# Heavy- and light-chain substitutions in an antibody Fv against PTS lactose/cellobiose transporter subunit IIA

Target, PTS lactose/cellobiose transporter subunit IIA from Metabacillus: MVQEKRRIKIVQDLELIPFQIISEVGAARSSFMEALMHGRKGEYAEAKEKVLEAQAYLSAGHKVHAGLVQKEAAGEEVKVTLLMVHAEDLMITTETMGEMVKEMIHMYKEFRRS

Starting antibody Fv, each chain numbered sequentially from its own first residue: VH: QVQLQESGPGLVAPSQSLSITCTVSGFSLTNYDVNWVRQPPGKGLEWLGMIFQDGFASYNSALKSRLSISKDNSKSQVFLKMNSLHTDDTARYYCARDFNTSLDYWGQGTTVTVSS VL: DIVLTQSPASLSASVGETVTITCRASGNIFSNLAWYQQKQGKSPQLLVYYADNLLDGVPSRFSGSGSGTQYSLKINSLQPDDFGSYYCQHKRLLLSTFGGGTKLEIK

Modelled complex:
Amino acid sequence: MVQEKRRIKIVQDLELIPFQIISEVGAARSSFMEALMHGRKGEYAEAKEKVLEAQAYLSAGHKVHAGLVQKEAAGEEVKVTLLMVHAEDLMITTETMGEMVKEMIHMYKEFRRS
Amino acid sequence: QVQLQESGPGLVAPSQSLSITCTVSGFSLTNYDVNWVRQPPGKGLEWLGMIFQDGFASYNSALKSRLSISKDNSKSQVFLKMNSLHTDDTARYYCARDFNTSLDYWGQGTTVTVSS
Amino acid sequence: DIVLTQSPASLSASVGETVTITCRASGNIFSNLAWYQQKQGKSPQLLVYYADNLLDGVPSRFSGSGSGTQYSLKINSLQPDDFGSYYCQHKRLLLSTFGGGTKLEIK
């Protein structure tokens, strides 16, 4: 199995942070969908690799968000914008999506056994 | 070859401060986060905190008021400082490389004894 | 804060047996769960990341599973080299915690 370690540079401009979160989370969502496609085709090793890739993208999005929360807790001004709320809900819903994709791939495996 | 090595004072008196240096090689501190973990004698692992690639630090909530984590990227060093030591802070202190949600490389650890 | 409860706290087993160690989270951690082995006097070693991904070089008799709040580490065909302590760890957002550990001893 290929072990890939994702490295990112967190943007410093506060107005750009939500876009970076959305970009990372969007990549995670795309990789989760690719994993499901592989699972549907019975390509389970490839599906697992795409789940791992998606988890790395999601972790990168979480790291961008976590750095922002810590800046706010340390007293820096962080405005809550509609774009930031959108970035947050994409991040949270993608976590749930990932758990469902893993379960759906497991279901494909069970169906092929029967 | 990824390596981490902790260097600390060994013996420290109560109420004093602890300073430990983690020296890393085989990777850049601008590309990886680093965590601090301790283990009291005969007990389990306790996460202390971490420093992100960009230099921001996060701490165990119970210890936050006494901890400071910093680094010097050019020297490949990460620093742990803990104030107001108690005998309960006697432990082996580790630094470990973080990527995503796991600690893939650990130092050997350094033992710190807090005693009068 | 998330609390990880490992069970059992200690376990005795014979070479060749299959053992399972569990880690329960107080809230959903979305597979952000790692497993470590620590032998007496040594540093912990990563075994499993993202709940069910085996680190390269770890024997295939180790496997991780679980989702949500329930996770397990399974060791098939236990070998003498597998004795030691096992820890789960969650790491999500800004925080991390370890489980209390499981000591695995040979019978």

Structures and outcomes alike are computed from modeled complexes of target and binder; nothing here is measured.

## Trial 1: heavy p.Tyr32Leu

Heavy Tyr32 sits in CDR-H1, where it hydrogen-bonds with target Arg7 and packs against it. The substitution puts a smaller, purely aliphatic side chain there.

The change is computed to be neutral, so the baseline stays as it is. Heavy Leu32 has no lasting contact with the target. Since losing both interactions costs so little, the tyrosine's hold on Arg7 probably contributes little to the predicted binding.

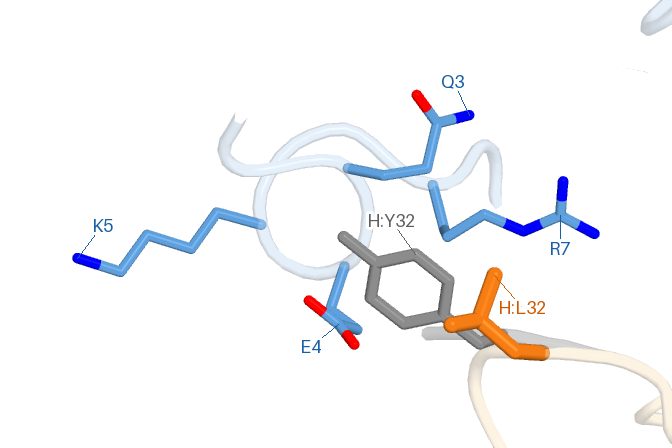
Close-up of heavy p.Tyr32Leu, with the old side chain in gray, the new one in orange and target residues Gln3, Glu4, Lys5 and Arg7 in blue. The close-ups each come from a single predicted structure, whose polar contacts are dashed; the text counts only contacts that most of the models share.

## Trial 2: heavy p.Asn31Ser and p.Gln53Asn

Heavy Asn31, in CDR-H1, packs against target Arg7. Heavy Gln53, in CDR-H2, packs on target Lys63 and hydrogen-bonds both with that lysine and with the backbone of target Ile8. Both substitutions shorten a polar side chain.

By the model, the pair is about as likely to bind as the baseline, which does not change. Heavy Ser31 keeps only a marginal contact with Arg7, and heavy Asn53 keeps the hydrogen bond to Lys63 but not the one to Ile8. The surviving bond may be the more useful of the two, though the paired edits can't show that.

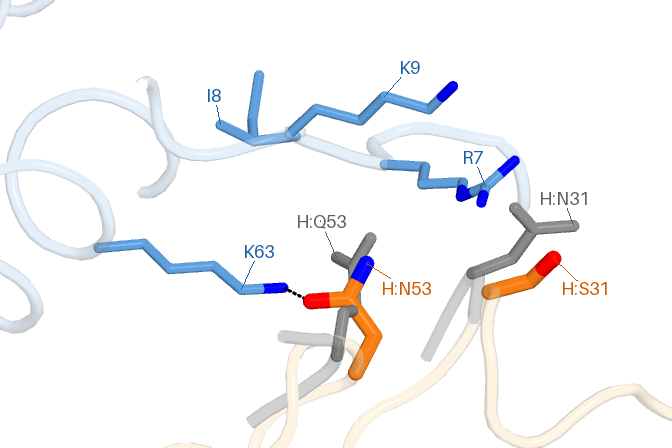
Close-up of heavy p.Gln53Asn and p.Asn31Ser, with target residues Arg7, Ile8, Lys9 and Lys63.

## Trial 3: light p.Ser31Asn and p.Arg92Leu

Light Ser31, in CDR-L1, hydrogen-bonds with target Glu99 and Lys102. Light Arg92, in CDR-L3, forms a salt bridge with target Glu95. One substitution swaps polar for polar; the other replaces a positive charge with a greasy side chain.

Together they are predicted to weaken binding by a wide margin, and the baseline stands. The model finds no dependable placement for this variant, so there are no new contacts to read. Leucine cannot pair with Glu95 as arginine does, which is a likely part of the loss, but light Asn31 may share the blame.

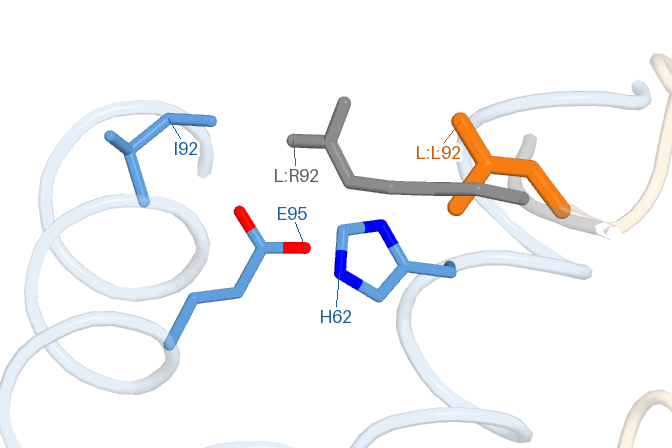
Close-up of light p.Arg92Leu laid onto the earlier design's pose, with target residues His62, Ile92 and Glu95.

## Trial 4: heavy p.Phe56Ala and p.Asn100Gly

Heavy Phe56, in CDR-H2, packs on target Gln70. Heavy Asn100, in CDR-H3, packs on target Ser59 and hydrogen-bonds with it. Both substitutions strip away most or all of the side chain.

The double variant is computed to be highly unfavorable, leaving the baseline in place. Again the model gives no trustworthy pose. Two contact-making side chains are cut back at once, so lost surface is a reasonable explanation, but the trial doesn't say which position matters more.

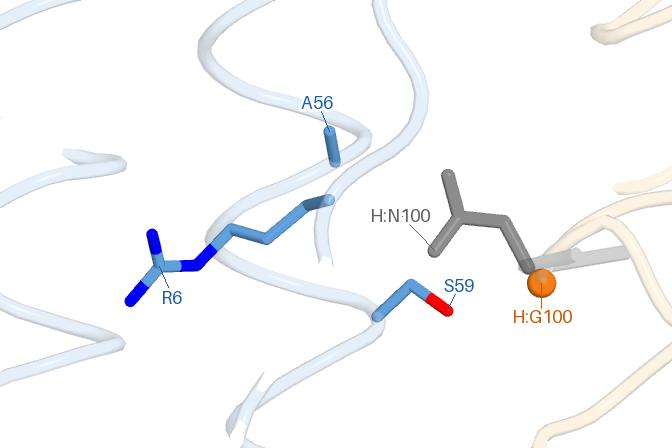
Close-up of heavy p.Asn100Gly laid onto the earlier design's pose, with target residues Arg6, Ala56 and Ser59.

## Trial 5: heavy p.Phe52Leu and p.Asn100Arg

Heavy Phe52, in CDR-H2, packs on target Lys63. Heavy Asn100 is again the CDR-H3 residue that packs on and hydrogen-bonds with target Ser59. Here the first becomes a smaller hydrophobic residue and the second a long, charged one.

This pair is more likely to bind, by the model, and both substitutions are carried into a new baseline. The binder shifts on the target. Heavy Leu52 still packs on Lys63, while heavy Arg100 now packs on target Leu52. Three contacts disappear: heavy Gln53 with Lys63, light Tyr49 with Leu52, and the backbone hydrogen bond from light Asp52 to Lys48. Arginine's greater length may help it reach Leu52, but the gain belongs to the pair.

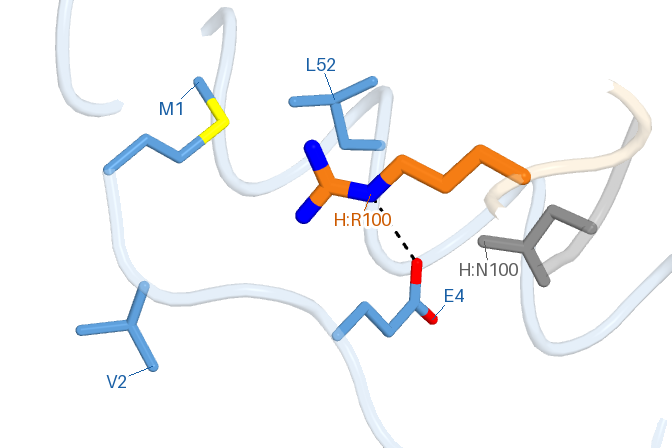
Close-up of heavy p.Asn100Arg, the old binder laid onto the new pose, with target residues Met1, Val2, Glu4 and Leu52.

## Trial 6: heavy p.Leu52Phe and p.Asp104Leu

The first substitution returns heavy position 52 to phenylalanine; the baseline's leucine packs on target Lys63. Heavy Asp104, late in CDR-H3, has no steady contact with the target.

The pair is predicted to weaken binding, so neither edit is kept. Neither heavy Phe52 nor heavy Leu104 holds a steady target contact. Elsewhere, heavy Asn31 and Tyr32 pack on Arg7 and heavy Gln53 regains its hydrogen bond to Lys63, yet these gains don't compensate. Losing the packing of residue 52 on Lys63 is one plausible cause; losing the negative charge at 104 is another.

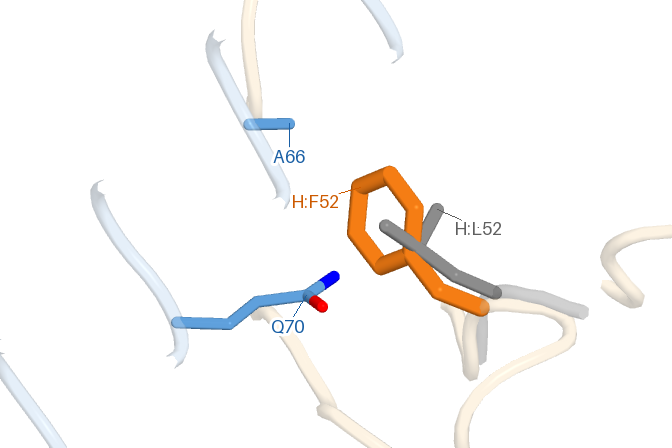
Close-up of heavy p.Leu52Phe, the old binder laid onto the new pose, with target residues Ala66 and Gln70.

## Trial 7: light p.Ser31Gly and p.Arg92Leu

In the current baseline, light Ser31 makes only slight contact with target Glu99 and Lys102, while light Arg92 keeps its salt bridge with Glu95. The substitutions remove one side chain and, once more, the arginine's charge.

By the model, this variant is less likely to bind, and the baseline is unchanged. Light Gly31 retains a faint contact with Glu99, and light Leu92 packs on target His62. Light Asn32 picks up a hydrogen bond with Glu95. That new bond probably makes up only partly for the lost charge pairing, although the glycine could also contribute to the result.

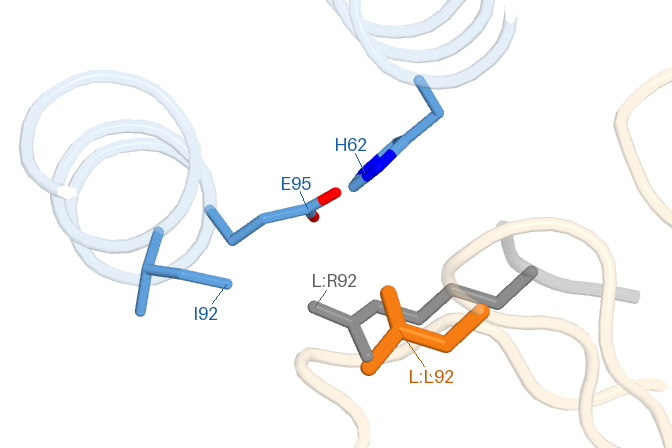
Close-up of light p.Arg92Leu, with target residues His62, Ile92 and Glu95.

## Trial 8: heavy p.Leu52Phe and p.Arg97Gly

Phenylalanine is tried again at heavy position 52, where leucine packs on target Lys63. Its partner edit is at heavy Arg97, at the start of CDR-H3, which has no steady target contact.

The combination is computed to be strongly unfavorable, and the baseline remains. The pose shifts: heavy Phe52 packs on target Ala66 rather than Lys63, heavy Asn31 packs on Arg7, heavy Thr101 hydrogen-bonds with Ser59, and light Tyr49 packs on Leu52. These added contacts don't explain the large loss. Glycine is flexible and uncharged, so the CDR-H3 loop may be less well held, but that is only an inference.

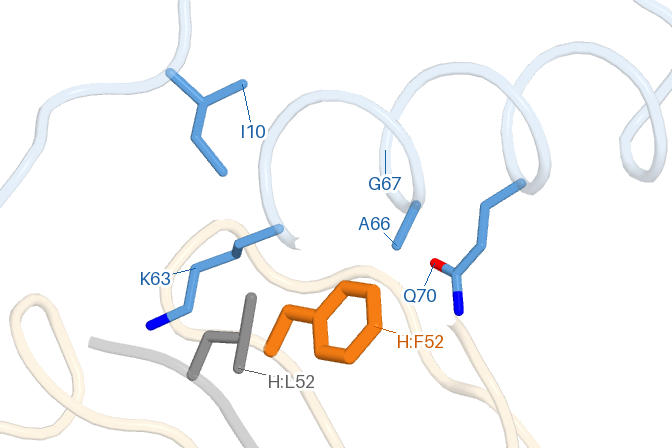
Close-up of heavy p.Leu52Phe, with target residues Ile10, Lys63, Ala66, Gly67 and Gln70.

## Trial 9: light p.Tyr50Phe

Light Tyr50, in CDR-L2, packs on target Leu52 and Gln55. The substitution keeps the aromatic ring and removes only the hydroxyl.

This single change is predicted to weaken binding, so tyrosine stays in the baseline. Light Phe50 packs on the same two residues, and light Asp52 even gains a backbone hydrogen bond to Lys48. The listed contacts don't account for the drop; the missing hydroxyl, the only chemical difference, presumably matters in some way they don't capture.

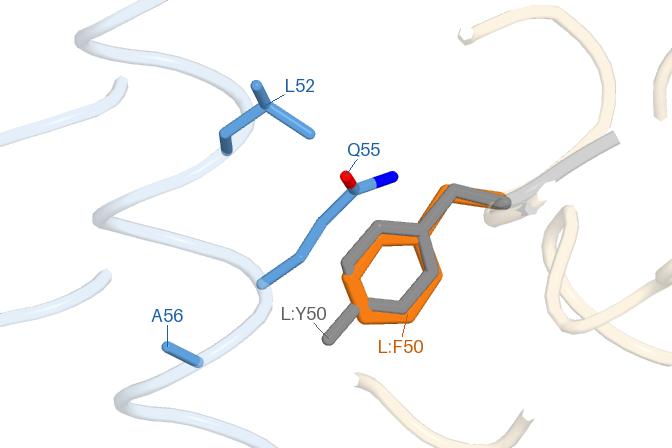
Close-up of light p.Tyr50Phe, with target residues Leu52, Gln55 and Ala56.

## Trial 10: light p.Leu94Thr

Light Leu94, in CDR-L3, packs on target Lys63 and Ala66. Threonine is smaller and carries a hydroxyl.

The substitution is computed to be favorable, and light Thr94 joins the baseline. It packs on the same two target residues, while heavy Phe56 now also packs on Gly67 and light Leu93 on Met91. A smaller, more polar side chain may simply sit better beside a charged lysine. As this is a lone edit, the predicted gain is its own.

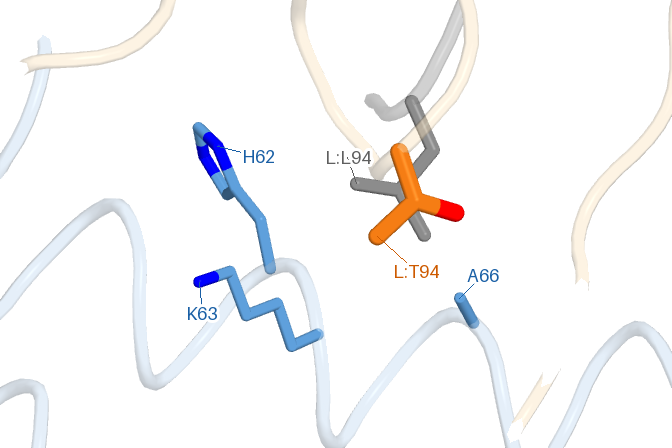
Close-up of light p.Leu94Thr, with target residues His62, Lys63 and Ala66.

## Trial 11: heavy p.Ser58Asn and light p.Tyr50Phe

Heavy Ser58, in CDR-H2, has no steady target contact. Light Tyr50 packs on target Leu52 and Gln55, as before, and again loses only its hydroxyl.

The pair is less likely to bind, by the model, and the baseline holds. Heavy Asn58 finds no steady contact either, light Phe50 keeps its packing, and light Leu93 no longer packs on Met91. The result agrees with the earlier single change at light 50, so the missing hydroxyl is the likelier culprit, though heavy Asn58 isn't cleared.

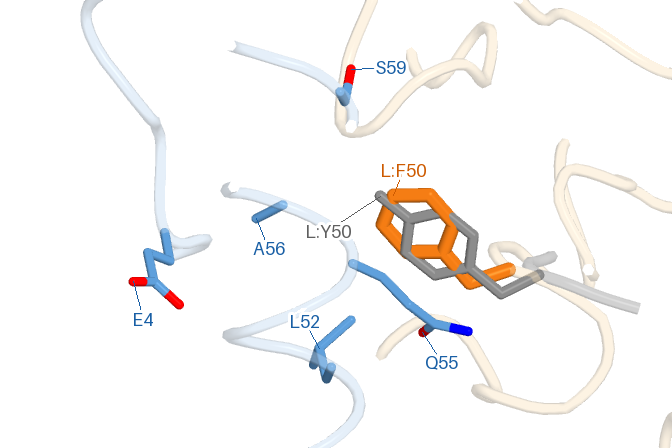
Close-up of light p.Tyr50Phe, with target residues Glu4, Leu52, Gln55, Ala56 and Ser59.

## Trial 12: light p.Arg92Tyr

Light Arg92 now packs on target His62 as well as forming its salt bridge with Glu95. Tyrosine offers bulk and an aromatic ring but no positive charge.

On its own, this substitution is computed to be unfavorable, and the arginine stays. Light Tyr92 packs on both His62 and Glu95, so it is the charge pairing, not contact as such, that goes missing. Nearby, light Phe30 gains packing on Glu99 but loses Thr96, light Leu93 loses Met91, and heavy Tyr32 loses Lys5. An acidic partner most likely favors arginine's charge over tyrosine's ring.

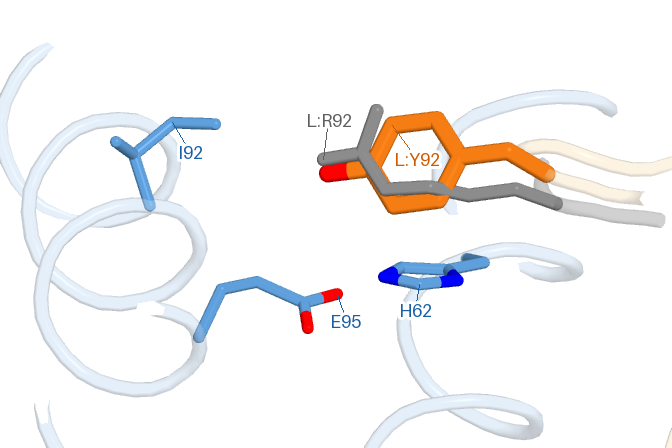
Close-up of light p.Arg92Tyr, with target residues His62, Ile92 and Glu95.

## Trial 13: heavy p.Phe56Met and p.Ser58Asn

Heavy Phe56 packs on target Ile10, Ala66, Gly67 and Gln70 in this baseline. Heavy Ser58 still lacks a steady contact. The substitutions exchange an aromatic ring for a flexible, unbranched side chain and a small polar residue for a larger one.

Together they are predicted to strengthen binding, and both enter the baseline. Heavy Met56 packs on Ala66 and Gln70 only, and heavy Asn58 grazes the same two residues. Fewer contacts at position 56 accompany a better prediction, so contact number doesn't explain it. Methionine's flexibility may suit this patch, but the edits aren't separated.

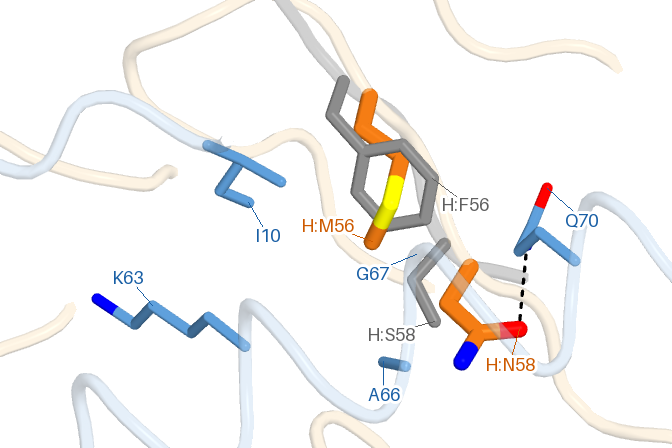
Close-up of heavy p.Phe56Met and p.Ser58Asn, with target residues Ile10, Lys63, Ala66, Gly67 and Gln70.

## Trial 14: heavy p.Asp54Leu and p.Met56His

Heavy Asp54, in CDR-H2, packs on target Ile10, and heavy Met56 on Ala66 and Gln70. The first substitution trades charge for hydrophobicity, the second the reverse of that trend, from hydrophobic to polar.

The variant is less likely to bind, by the model, so the baseline keeps Asp54 and Met56. Heavy Leu54 still packs on Ile10; heavy His56 packs on Gly67 and Gln70 and hydrogen-bonds with Gln70. Meanwhile heavy Arg100 no longer packs on Leu52, nor light Arg92 on His62. Those distant losses may outweigh the new hydrogen bond.

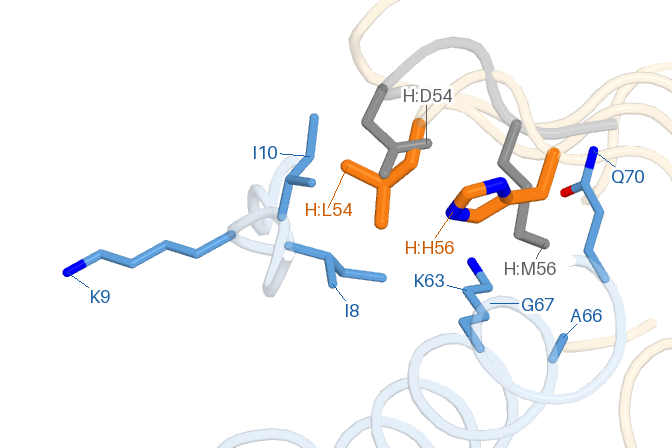
Close-up of heavy p.Met56His and p.Asp54Leu, with target residues Ile8, Lys9, Ile10, Lys63, Ala66, Gly67 and Gln70.

## Trial 15: light p.Asn53Tyr and p.Arg92Ser

Light Asn53, in CDR-L2, only brushes target Lys48 and Leu52. Light Arg92 packs on His62 and pairs with Glu95. The substitutions add bulk at the first position and remove length and charge at the second.

Together they are predicted to weaken binding severely, and the baseline is retained. No reliable pose emerges, so the new contacts are unknown. Serine can't replace arginine's charge opposite Glu95, which fits the loss, but the bulky light Tyr53 could be equally responsible.

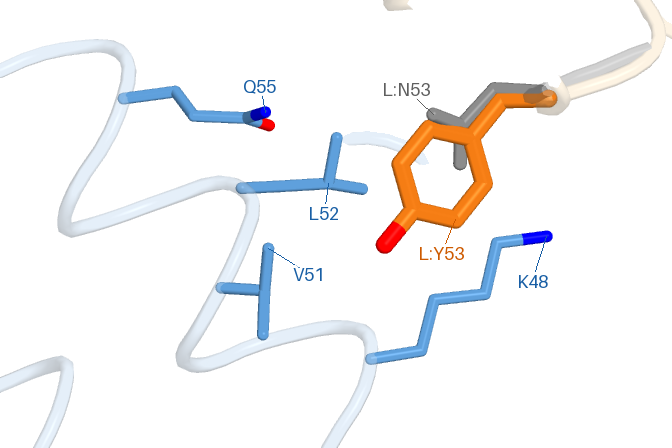
Close-up of light p.Asn53Tyr laid onto the earlier design's pose, with target residues Lys48, Val51, Leu52 and Gln55.

## Trial 16: heavy p.Tyr32Met and p.Arg100Ser

Heavy Tyr32 packs on target Lys5, and heavy Arg100 packs on target Leu52. Methionine removes an aromatic ring; serine removes most of a long, charged side chain.

The pair is computed to be very unfavorable, and neither edit is adopted. The model can't place the variant with any certainty. Serine is probably too short to replace arginine's packing on Leu52, but the change at position 32 can't be excluded as a cause.

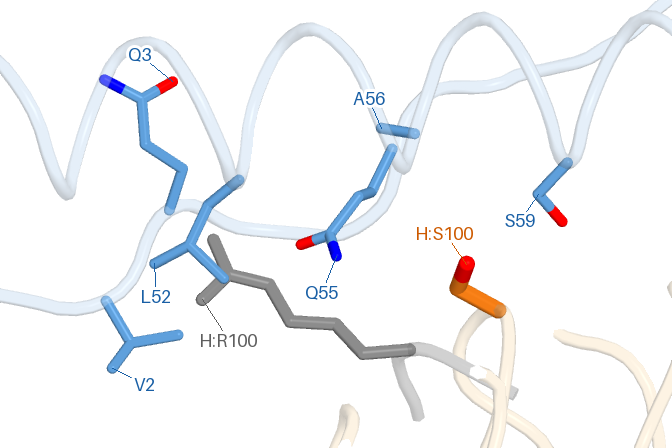
Close-up of heavy p.Arg100Ser laid onto the earlier design's pose, with target residues Val2, Gln3, Leu52, Gln55, Ala56 and Ser59.

## Trial 17: heavy p.Thr30Asn and p.Asp98Asn

Heavy Thr30, in CDR-H1, has a marginal contact with target Arg7. Heavy Asp98, in CDR-H3, has no steady contact. The second substitution removes a negative charge at nearly constant size.

This variant is far less likely to bind, by the model, and the baseline stands. Its pose is too uncertain to interpret, and the baseline's contacts don't explain so large a loss.

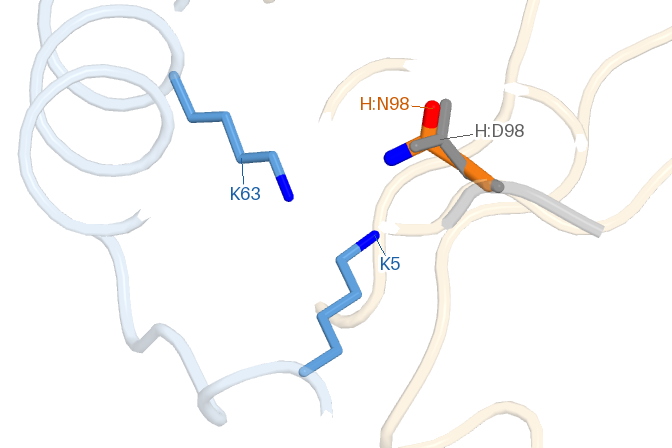
Close-up of heavy p.Asp98Asn laid onto the earlier design's pose, with target residues Lys5 and Lys63.

## The final design

The overall best carries heavy p.Phe52Leu, p.Phe56Met, p.Ser58Asn and p.Asn100Arg, with light p.Leu94Thr. It is predicted to bind far better than the starting design.

Final antibody Fv: VH: QVQLQESGPGLVAPSQSLSITCTVSGFSLTNYDVNWVRQPPGKGLEWLGMILQDGMANYNSALKSRLSISKDNSKSQVFLKMNSLHTDDTARYYCARDFRTSLDYWGQGTTVTVSS VL: DIVLTQSPASLSASVGETVTITCRASGNIFSNLAWYQQKQGKSPQLLVYYADNLLDGVPSRFSGSGSGTQYSLKINSLQPDDFGSYYCQHKRLTLSTFGGGTKLEIK

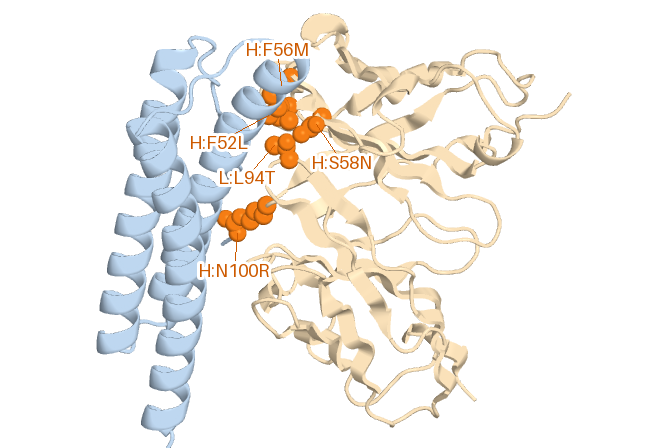
The whole final complex, with the target in pale blue, the binder in pale orange and the side chains that differ from the start as orange spheres.

## What this target wants from a binder

The clearest preference in the predictions is for arginine at light 92, facing target Glu95. Tyrosine loses there by itself, and leucine and serine lose in company with other edits. Light 50 favors tyrosine over phenylalanine, even though the packing looks the same. Light 94 favors threonine over leucine beside Lys63 and Ala66.

On the heavy chain the evidence comes from paired edits, so it is softer. Position 52 appears to prefer leucine to phenylalanine against Lys63. Position 56 seems to suit methionine near Ala66 and Gln70, better than phenylalanine, alanine or histidine. Position 100 looks best with a long arginine reaching Leu52; asparagine, glycine and serine all sit on the losing side of their comparisons.

Acidic residues also meet the target's lysines in the final model: heavy Asp33 pairs with Lys63 and light Asp52 with Lys102. Neither is tested by substitution, but keeping them is sensible.

The predictions advise against giving up the charge opposite Glu95, trimming heavy 100, or trusting a new hydrogen bond to pay for lost contacts elsewhere. They also urge caution at heavy 97, 98 and 104: these residues show no steady target contact, yet every pair of edits that includes one of them is predicted to do worse. Heavy 31, 32 and 53 look more forgiving, at least for the changes tried in the starting design.